User: The target is the bacterial XisI protein: MDKLNQYQTIIQDLLLEHAKTKPAYGDIEVDVSFDAERHHYQIWHTGWLQKRWVHHCPMHFTIRNNKIWLLANSTEYDLAQELVEQGVPKQDIVLGFHPSYMRELSDYAVG

The starting nanobody, numbered sequentially, is: QVQLQESGGGLVQPGGSLRLSCIASGRTGGIIDMGWFRQVPGKERTFVSGIMFNGNRTYYVNSVKGRFTISRDRAKNTVYLQMNSLKPEDTAVYYCAADSDGGYFEYWGQGTQVTVSS

Predicted complex (target, then binder):
């Protein structure tokens, strides 16, 4: 449980820091959504950009079997490397948005 | 809403080189990675190489490692595949593909033929 709590804290702190940056254009709200019971940690962008309704989750982590799964990253930030910089071993990080043939080609965990 | 245009294919002798280009246009801001696939007639498309936009991390299947290099020119919205030491088994139609929010490689180019023969 120390590892689970440690990873939860790392993810929450990382997402809170990223949430301080708002999109440059539009009337966009940036919100974090943390479900500590089911271990889903997300940033959401909602709002109007001119005539288009924006409803988008640019960053999404879950914790599964004591590994951090990166489920969404539609940003230019290397979120997996940011976890490594916070002390998470690469074998505990899964690029969940990649199919298995790509995960097998990386130095992160397959699952 | 994303259009991909490949170029750079052609006929080359074994041991030769080609450089494929893929220009992305349209609503490119949601693209999270781009890659190259290839297809031999009668077979399914297979992954060749990819580049993630976050961190510029690159991926290669084992059969092309050390021979092919994928790179990105962000200013031109272009991804390149430098293919060196080409073999007859590299003969295929090469497709550029892009992955955006919520989808695995959902955008595809029309393909460019690469033929390696003596």
């Amino acid at each position: 449980m120390d590892k689970l709590n440690q990873y939860q804290t790392i993810i929450q702190d990382l997402l809170l820091e990223h949430a301080k940056t708002k999109p440059a254009y539009g009337d966009i709200e940036v919100d974090v959504s943390f479900d500590a019971e089911r271990h889903h940690y997300q940033i959401w962008h909602t709002g109007w950009l001119q005539k288009r309704w924006v409803h988008h989750c640019p960053m999404h982590f879950t914790i599964r079997n004591n590994k951090i799964w990166l489920l969404a990253n539609s940003t230019e930030y290397d979120l997996a490397q940011e976890l490594v910089e916070q002390g998470v071993p690469k074998q505990d990080i899964v690029l969940g948005f990649h199919p298995s043939y790509m995960r097998e080609l990386s130095d992160y965990a397959v699952g | 809403q994303v259009q991909l245009q490949e170029s750079g294919g052609g006929l080359v002798q074994p041991g030769g080189s080609l450089r494929l280009s893929c220009i992305a246009s349209g609503r490119t801001g949601g693209i999270i990675d781009m890659g190259w696939f290839r297809q031999v007639p009668g077979k399914e498309r297979t992954f060749v190489s990819g580049i993630m936009f976050n961190g510029n991390r690159t991926y290669y299947v084992n059969s092309v490692k050390g021979r092919f290099t994928i790179s990105r020119d962000r200013a031109k919205n272009t991804v390149y595949l430098q293919m060196n030491s080409l073999k007859p088994e590299d003969t295929a139609v090469y497709y550029c593909a892009a992955d955006s929010d919520g989808g695995y490689f959902e955008y595809w180019g029309q393909g460019t033929q690469v033929t390696v023969s003596s």

Reply: All structures and outcomes here are a model's predictions, plausible but untested by experiment.

User: What does Gly55Pro + Tyr104Ala do to the binder?

Reply: The design ranks worse than its parent, the starting sequence. Gly55 in CDR2 grazes target Glu76 and Asp78, and Tyr104 in CDR3 brushes target Phe97. The edited binder cannot be placed reliably, and such faint contacts do not explain the setback.

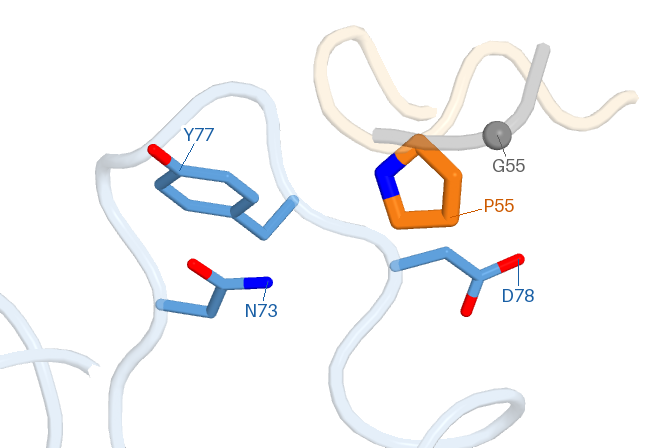
Gly55Pro, with the old residue gray, the new one orange, and target Asn73, Tyr77 and Asp78 blue. Each close-up shows one of several predicted models, with close polar atoms joined by dashes; the description keeps to bonds found in a majority of the models.

User: What about Met52Asp?

Reply: This edit is predicted to be harmful. Met52 in CDR2 rests against target Leu95, Phe97 and His98. With aspartate the pose is uncertain, perhaps because so short a side chain brings a charge without filling the space.

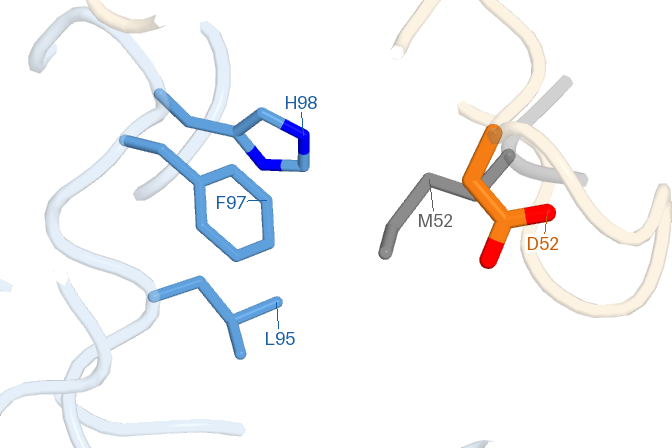
Met52Asp beside target Leu95, Phe97 and His98.

User: And Ile32Thr?

Reply: It is predicted to be harmless, ranking about level, so the parent stays. Either side chain at this CDR1 position touches target Ser74, suggesting that the contact does not need isoleucine's extra hydrocarbon.

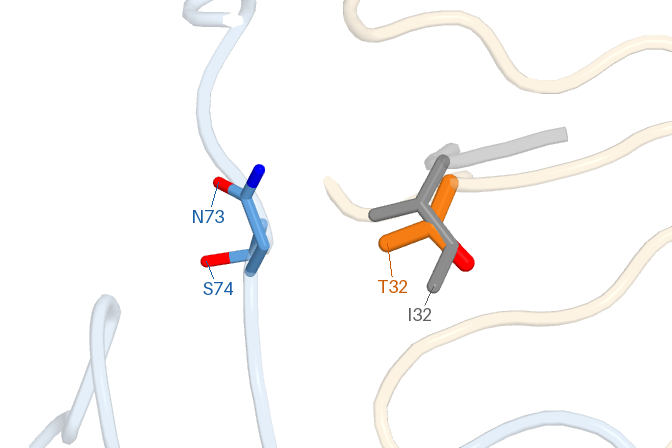
Ile32Thr beside target Asn73 and Ser74.

User: How does Met52Asp + Asp101Arg fare?

Reply: It ranks worse. Besides removing the methionine, it replaces a CDR3 aspartate that hydrogen-bonds to target His56. No dependable pose emerges, and since Met52Asp is harmful alone, the arginine's effect is unclear.

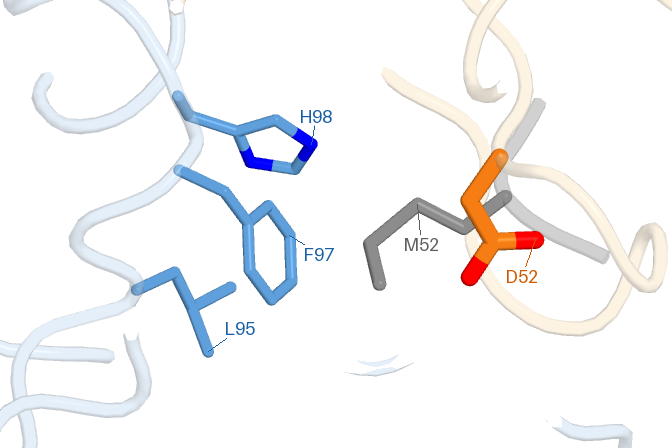
Met52Asp with target Leu95, Phe97 and His98.

User: What happens with Asp99Leu?

Reply: The design ranks better and becomes the parent. Asp99 in CDR3 has no consistent partner on the target, whereas leucine lightly touches target Phe97 and His98. Removing an unpartnered charge near these rings may matter more than the small added contact.

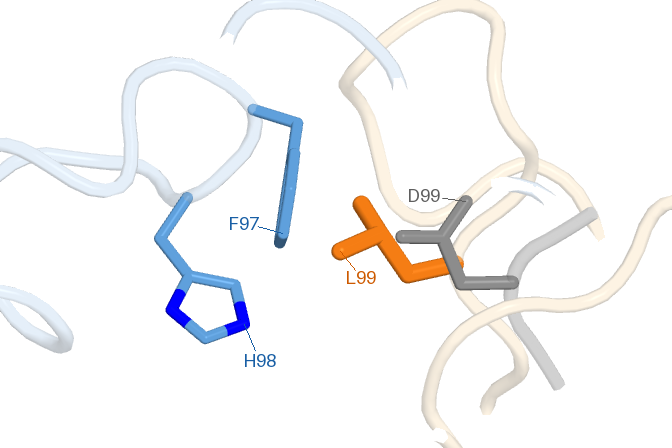
Asp99Leu near target Phe97 and His98.

User: And Arg57Gln + Tyr59Arg?

Reply: Together these CDR2 edits are predicted to be harmful. Gln57 hydrogen-bonds to target Asp78 and Tyr108 but lacks arginine's salt bridge to the former. Tyr59 lies across target His98, Met102, Leu105 and Ser106, of which Arg59 keeps only His98. Binder Arg72 also loses its salt bridge to target Glu76. Any of these losses could contribute.

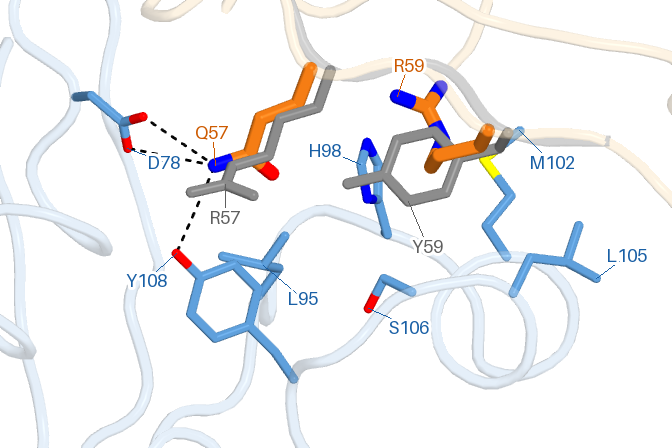
Arg57Gln + Tyr59Arg amid target Asp78, His98, Met102, Leu105 and Tyr108.

User: What does Asp33Leu + Gly103Arg do?

Reply: It ranks far worse, with no trustworthy pose. Asp33 in CDR1 hydrogen-bonds to target His98, which leucine's side chain cannot do. Gly103 in CDR3 skims target Phe97, where arginine might be too bulky. Either edit could be responsible.

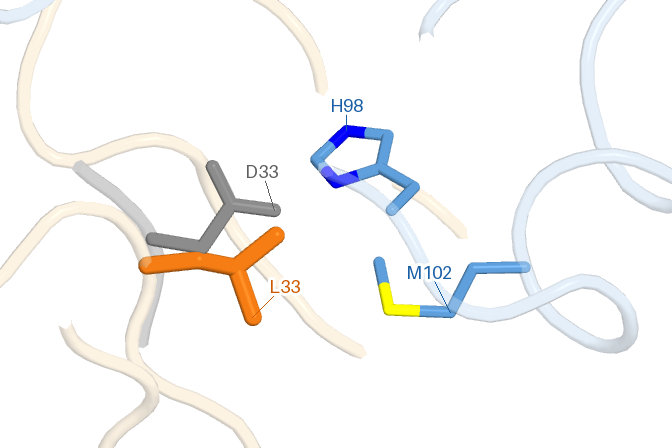
Asp33Leu beside target His98 and Met102.

User: How about Ile32Asn + Met52Glu?

Reply: This pair is predicted to be helpful, and both edits carry forward. Asn32 keeps isoleucine's contact with target Phe97 but not with Ser74, and Glu52 retains only a light touch on target His98. Binder Leu99 and Phe105 gain contacts with target Pro99 and Tyr101 respectively, while binder Asn54 loses its hydrogen bonds to target Asn73. These trades do not clearly explain the gain, though glutamate's longer reach may place its charge more comfortably than aspartate's.

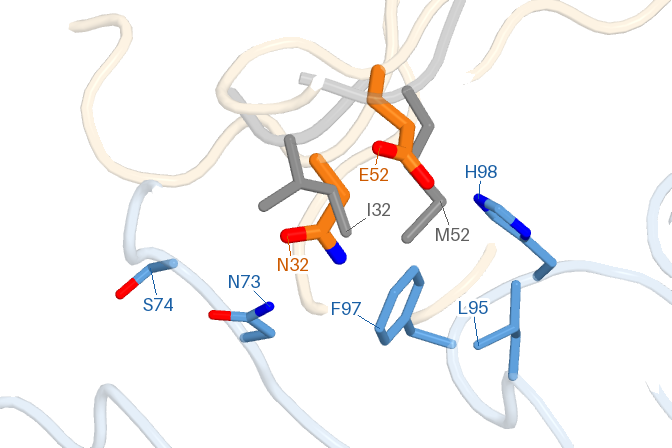
Ile32Asn + Met52Glu with target Asn73, Ser74, Leu95, Phe97 and His98.

User: And Gly55Thr + Asp101Gln?

Reply: The design ranks better, making it the new parent. Neither old residue holds a steady contact at this stage. Thr55 now meets target Asp78, and Gln101 grazes target Ser74. Binder Asn54 regains a hydrogen bond to the backbone of target Asn73, while binder Arg57 leaves target Tyr108. CDR2 may sit more snugly, but neither edit can be credited alone.

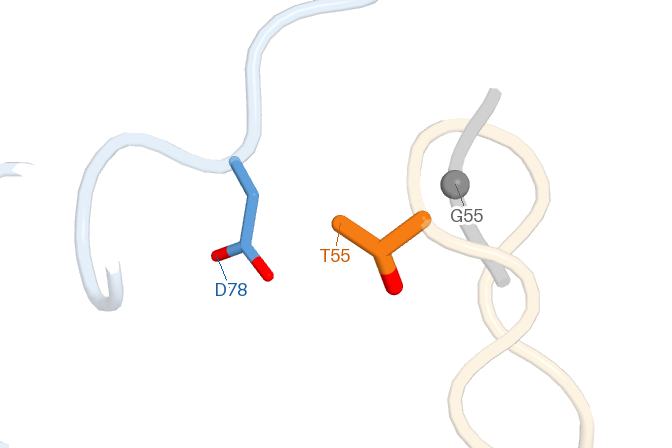
Gly55Thr next to target Asp78.

User: What comes of Asn54Leu + Tyr59Gly?

Reply: It is predicted to be very harmful, and the pose becomes unreliable. Leucine lacks the amide of Asn54, which hydrogen-bonds to the target backbone at Asn73 and Thr75. Glycine removes the ring covering target His98, Met102, Leu105 and Ser106. Two likely CDR2 anchors go at once.

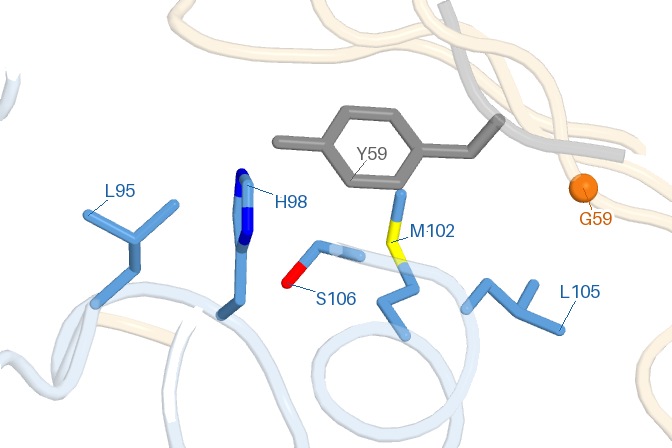
Tyr59Gly facing target Leu95, His98, Met102, Leu105 and Ser106.

User: What about Tyr59Gln + Leu99Thr?

Reply: This design ranks far worse and cannot be positioned with confidence. Glutamine probably covers the target's Met102 and Leu105 less well than a flat ring. Threonine may also give up the light contacts of binder Leu99 with target Phe97, His98 and Pro99.

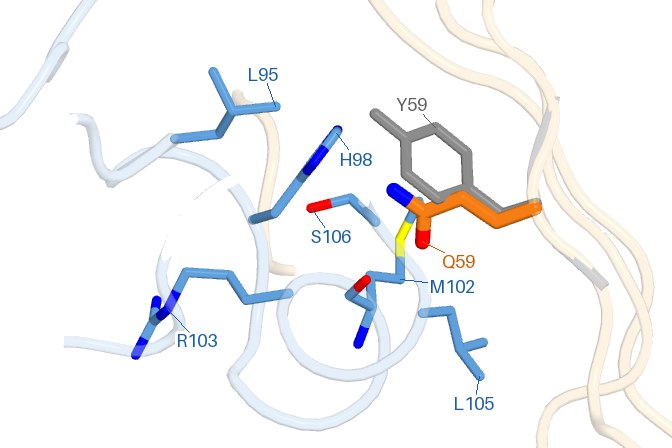
Tyr59Gln laid onto the parent's pose, near target His98, Met102, Leu105 and Ser106.

User: And Asp33Gln alone?

Reply: The edit is predicted to be harmful. Gln33 still hydrogen-bonds to target His98, but its packing shifts from that ring to target Met102, and binder Glu52 gains a hydrogen bond to the histidine. Hydrogen bonding alone therefore seems insufficient, and aspartate's charge or shorter length may matter.

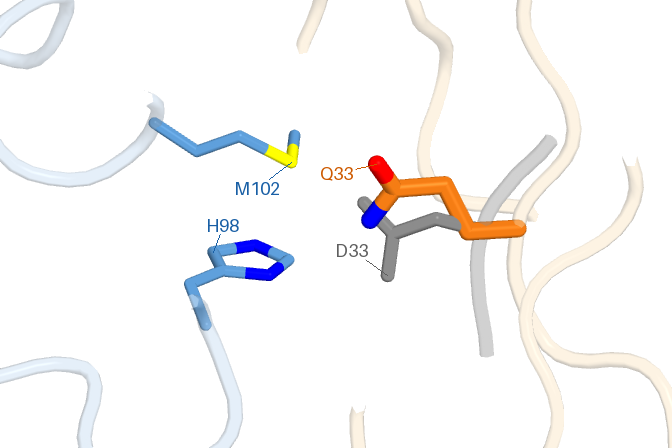
Asp33Gln with target His98 and Met102.

User: How does Glu52Lys + Tyr59Arg do?

Reply: It ranks far worse, leaving no convincing pose. Lysine reverses the charge at a position grazing target Leu95 and His98, and arginine replaces the broadly packed tyrosine. Two positive charges may suit this largely nonpolar patch poorly.

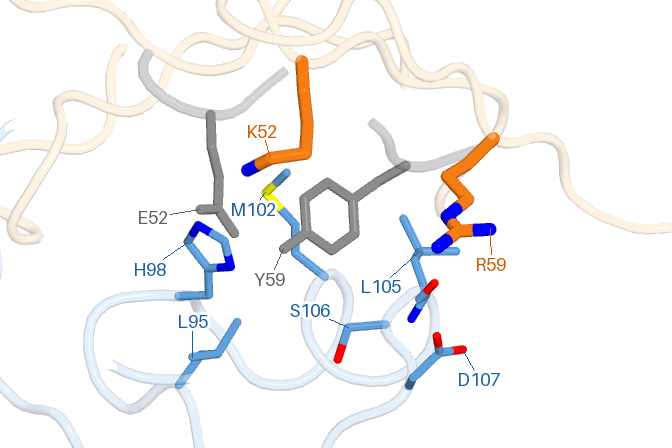
Glu52Lys + Tyr59Arg near target Leu95, His98, Met102, Leu105 and Asp107.

User: What of Arg57Phe + Phe105His?

Reply: The combination is predicted to be very harmful. In the parent, Arg57 forms a salt bridge with target Asp78, and Phe105 in CDR3 leans on target Met102. The new pose is doubtful, so a bulky ring beside the aspartate and a more polar one beside the methionine both remain possible causes.

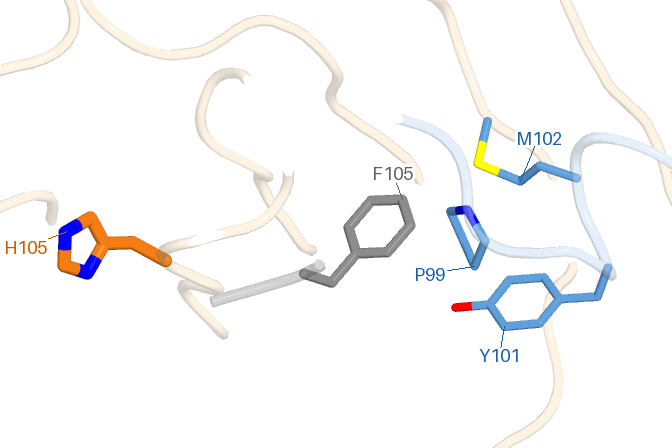
Phe105His laid onto the parent's pose, beside target Pro99, Tyr101 and Met102.

User: And Arg57Ile + Tyr104Asp?

Reply: This design ranks better and takes over as the parent. Ile57 rests against target Asp78, so the salt bridge appears dispensable. Where Tyr104 has no lasting contact, Asp104 nestles against target Pro99 and Tyr101 and hydrogen-bonds to the latter. Binder Gly103 gains a backbone-to-backbone hydrogen bond with target Phe97. In CDR2, Asn54 switches to the backbone of target Ser74, and Thr55 moves to target Glu76. A better-seated CDR3 is a plausible reason, though the two edits are not separated.

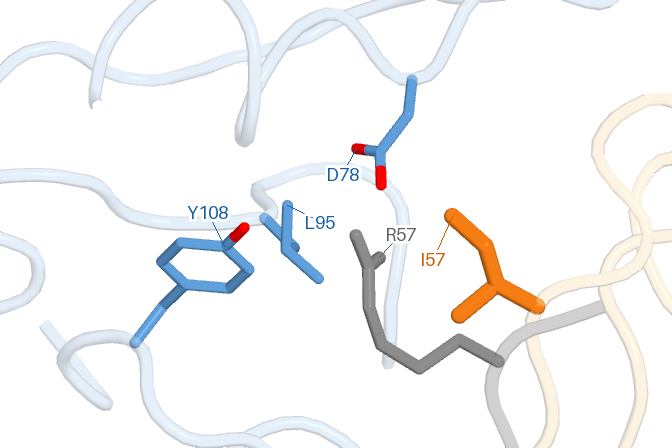
Arg57Ile with target Asp78, Leu95 and Tyr108.

User: What does Gly102Tyr do?

Reply: It ranks worse. Gly102 in CDR3 brushes target Phe97, while tyrosine finds no stable partner. That phenylalanine also loses its hydrogen bond with binder Gly103 and its contact with binder Glu52. Glycine probably permits a loop shape that tyrosine disturbs.

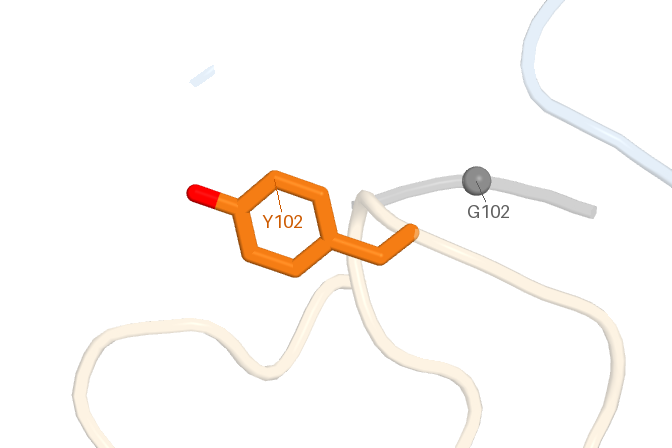
Gly102Tyr, with the parent laid onto the new pose and no target residue close enough to draw.

User: And Asp33Ala + Asn54Ser?

Reply: These edits are predicted to be very harmful, and the binder's placement is uncertain. Alanine cannot reproduce the hydrogen bond from Asp33 to target His98, and serine may be too short to reach the backbone of target Ser74 as Asn54 does.

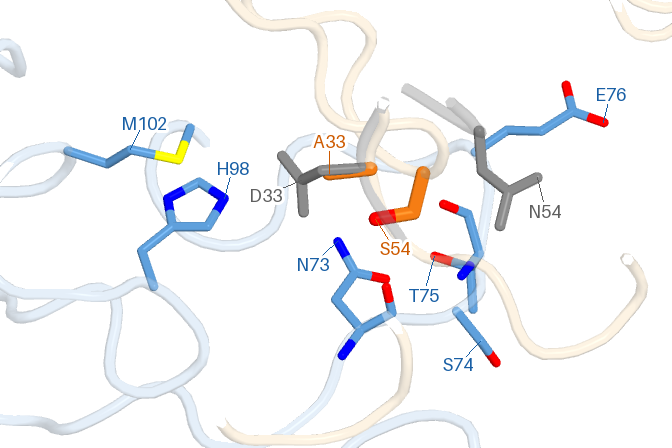
Asp33Ala + Asn54Ser laid onto the parent's pose, near target Asn73, Ser74, Thr75 and His98.

User: Which design is best overall?

Reply: The one carrying Ile32Asn + Met52Glu + Gly55Thr + Arg57Ile + Asp99Leu + Asp101Gln + Tyr104Asp ranks far better than the start and has a confidently predicted interface.

Its sequence is: QVQLQESGGGLVQPGGSLRLSCIASGRTGGINDMGWFRQVPGKERTFVSGIEFNTNITYYVNSVKGRFTISRDRAKNTVYLQMNSLKPEDTAVYYCAALSQGGDFEYWGQGTQVTVSS

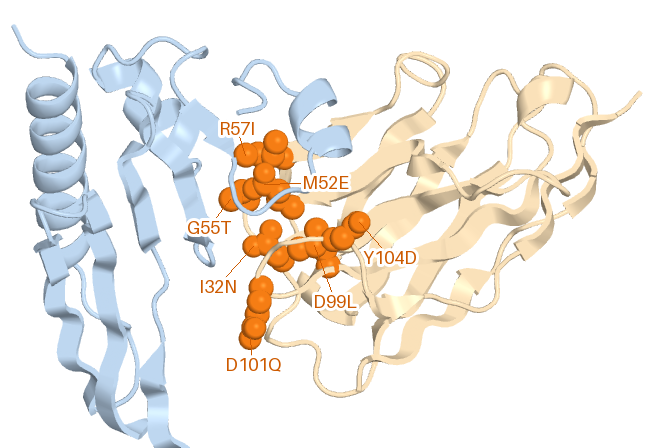
The whole final complex, with the target pale blue, the binder pale orange and side chains that differ from the start as orange spheres.

User: What does this target want from a binder?

Reply: The predictions favor covering the target's Phe97 to Pro99 loop and the helix bearing Tyr101, Met102 and Leu105. Aromatic binder residues do much of this: framework Phe37 and Phe47, with Tyr59 and Phe105. Hydrogen bonds complete the fit, from binder Asp33 to target His98, binder Asn54 to the backbone of target Ser74, and binder Asp104 to target Tyr101.

In CDR3, they favor leucine over aspartate at 99, and glycines at 102 and 103, which likely let the backbone approach target Phe97. CDR2 accommodates Glu52 against target Phe97 and His98, and the compact, branched Thr55 and Ile57 against target Glu76 and Asp78, although each arrives with a second edit.

Single edits argue against Asp52, Gln33 and Tyr102 in the binder. Every design replacing its Asn54 or Tyr59 also ranks worse, always with another edit present, so that amide and that ring are best kept.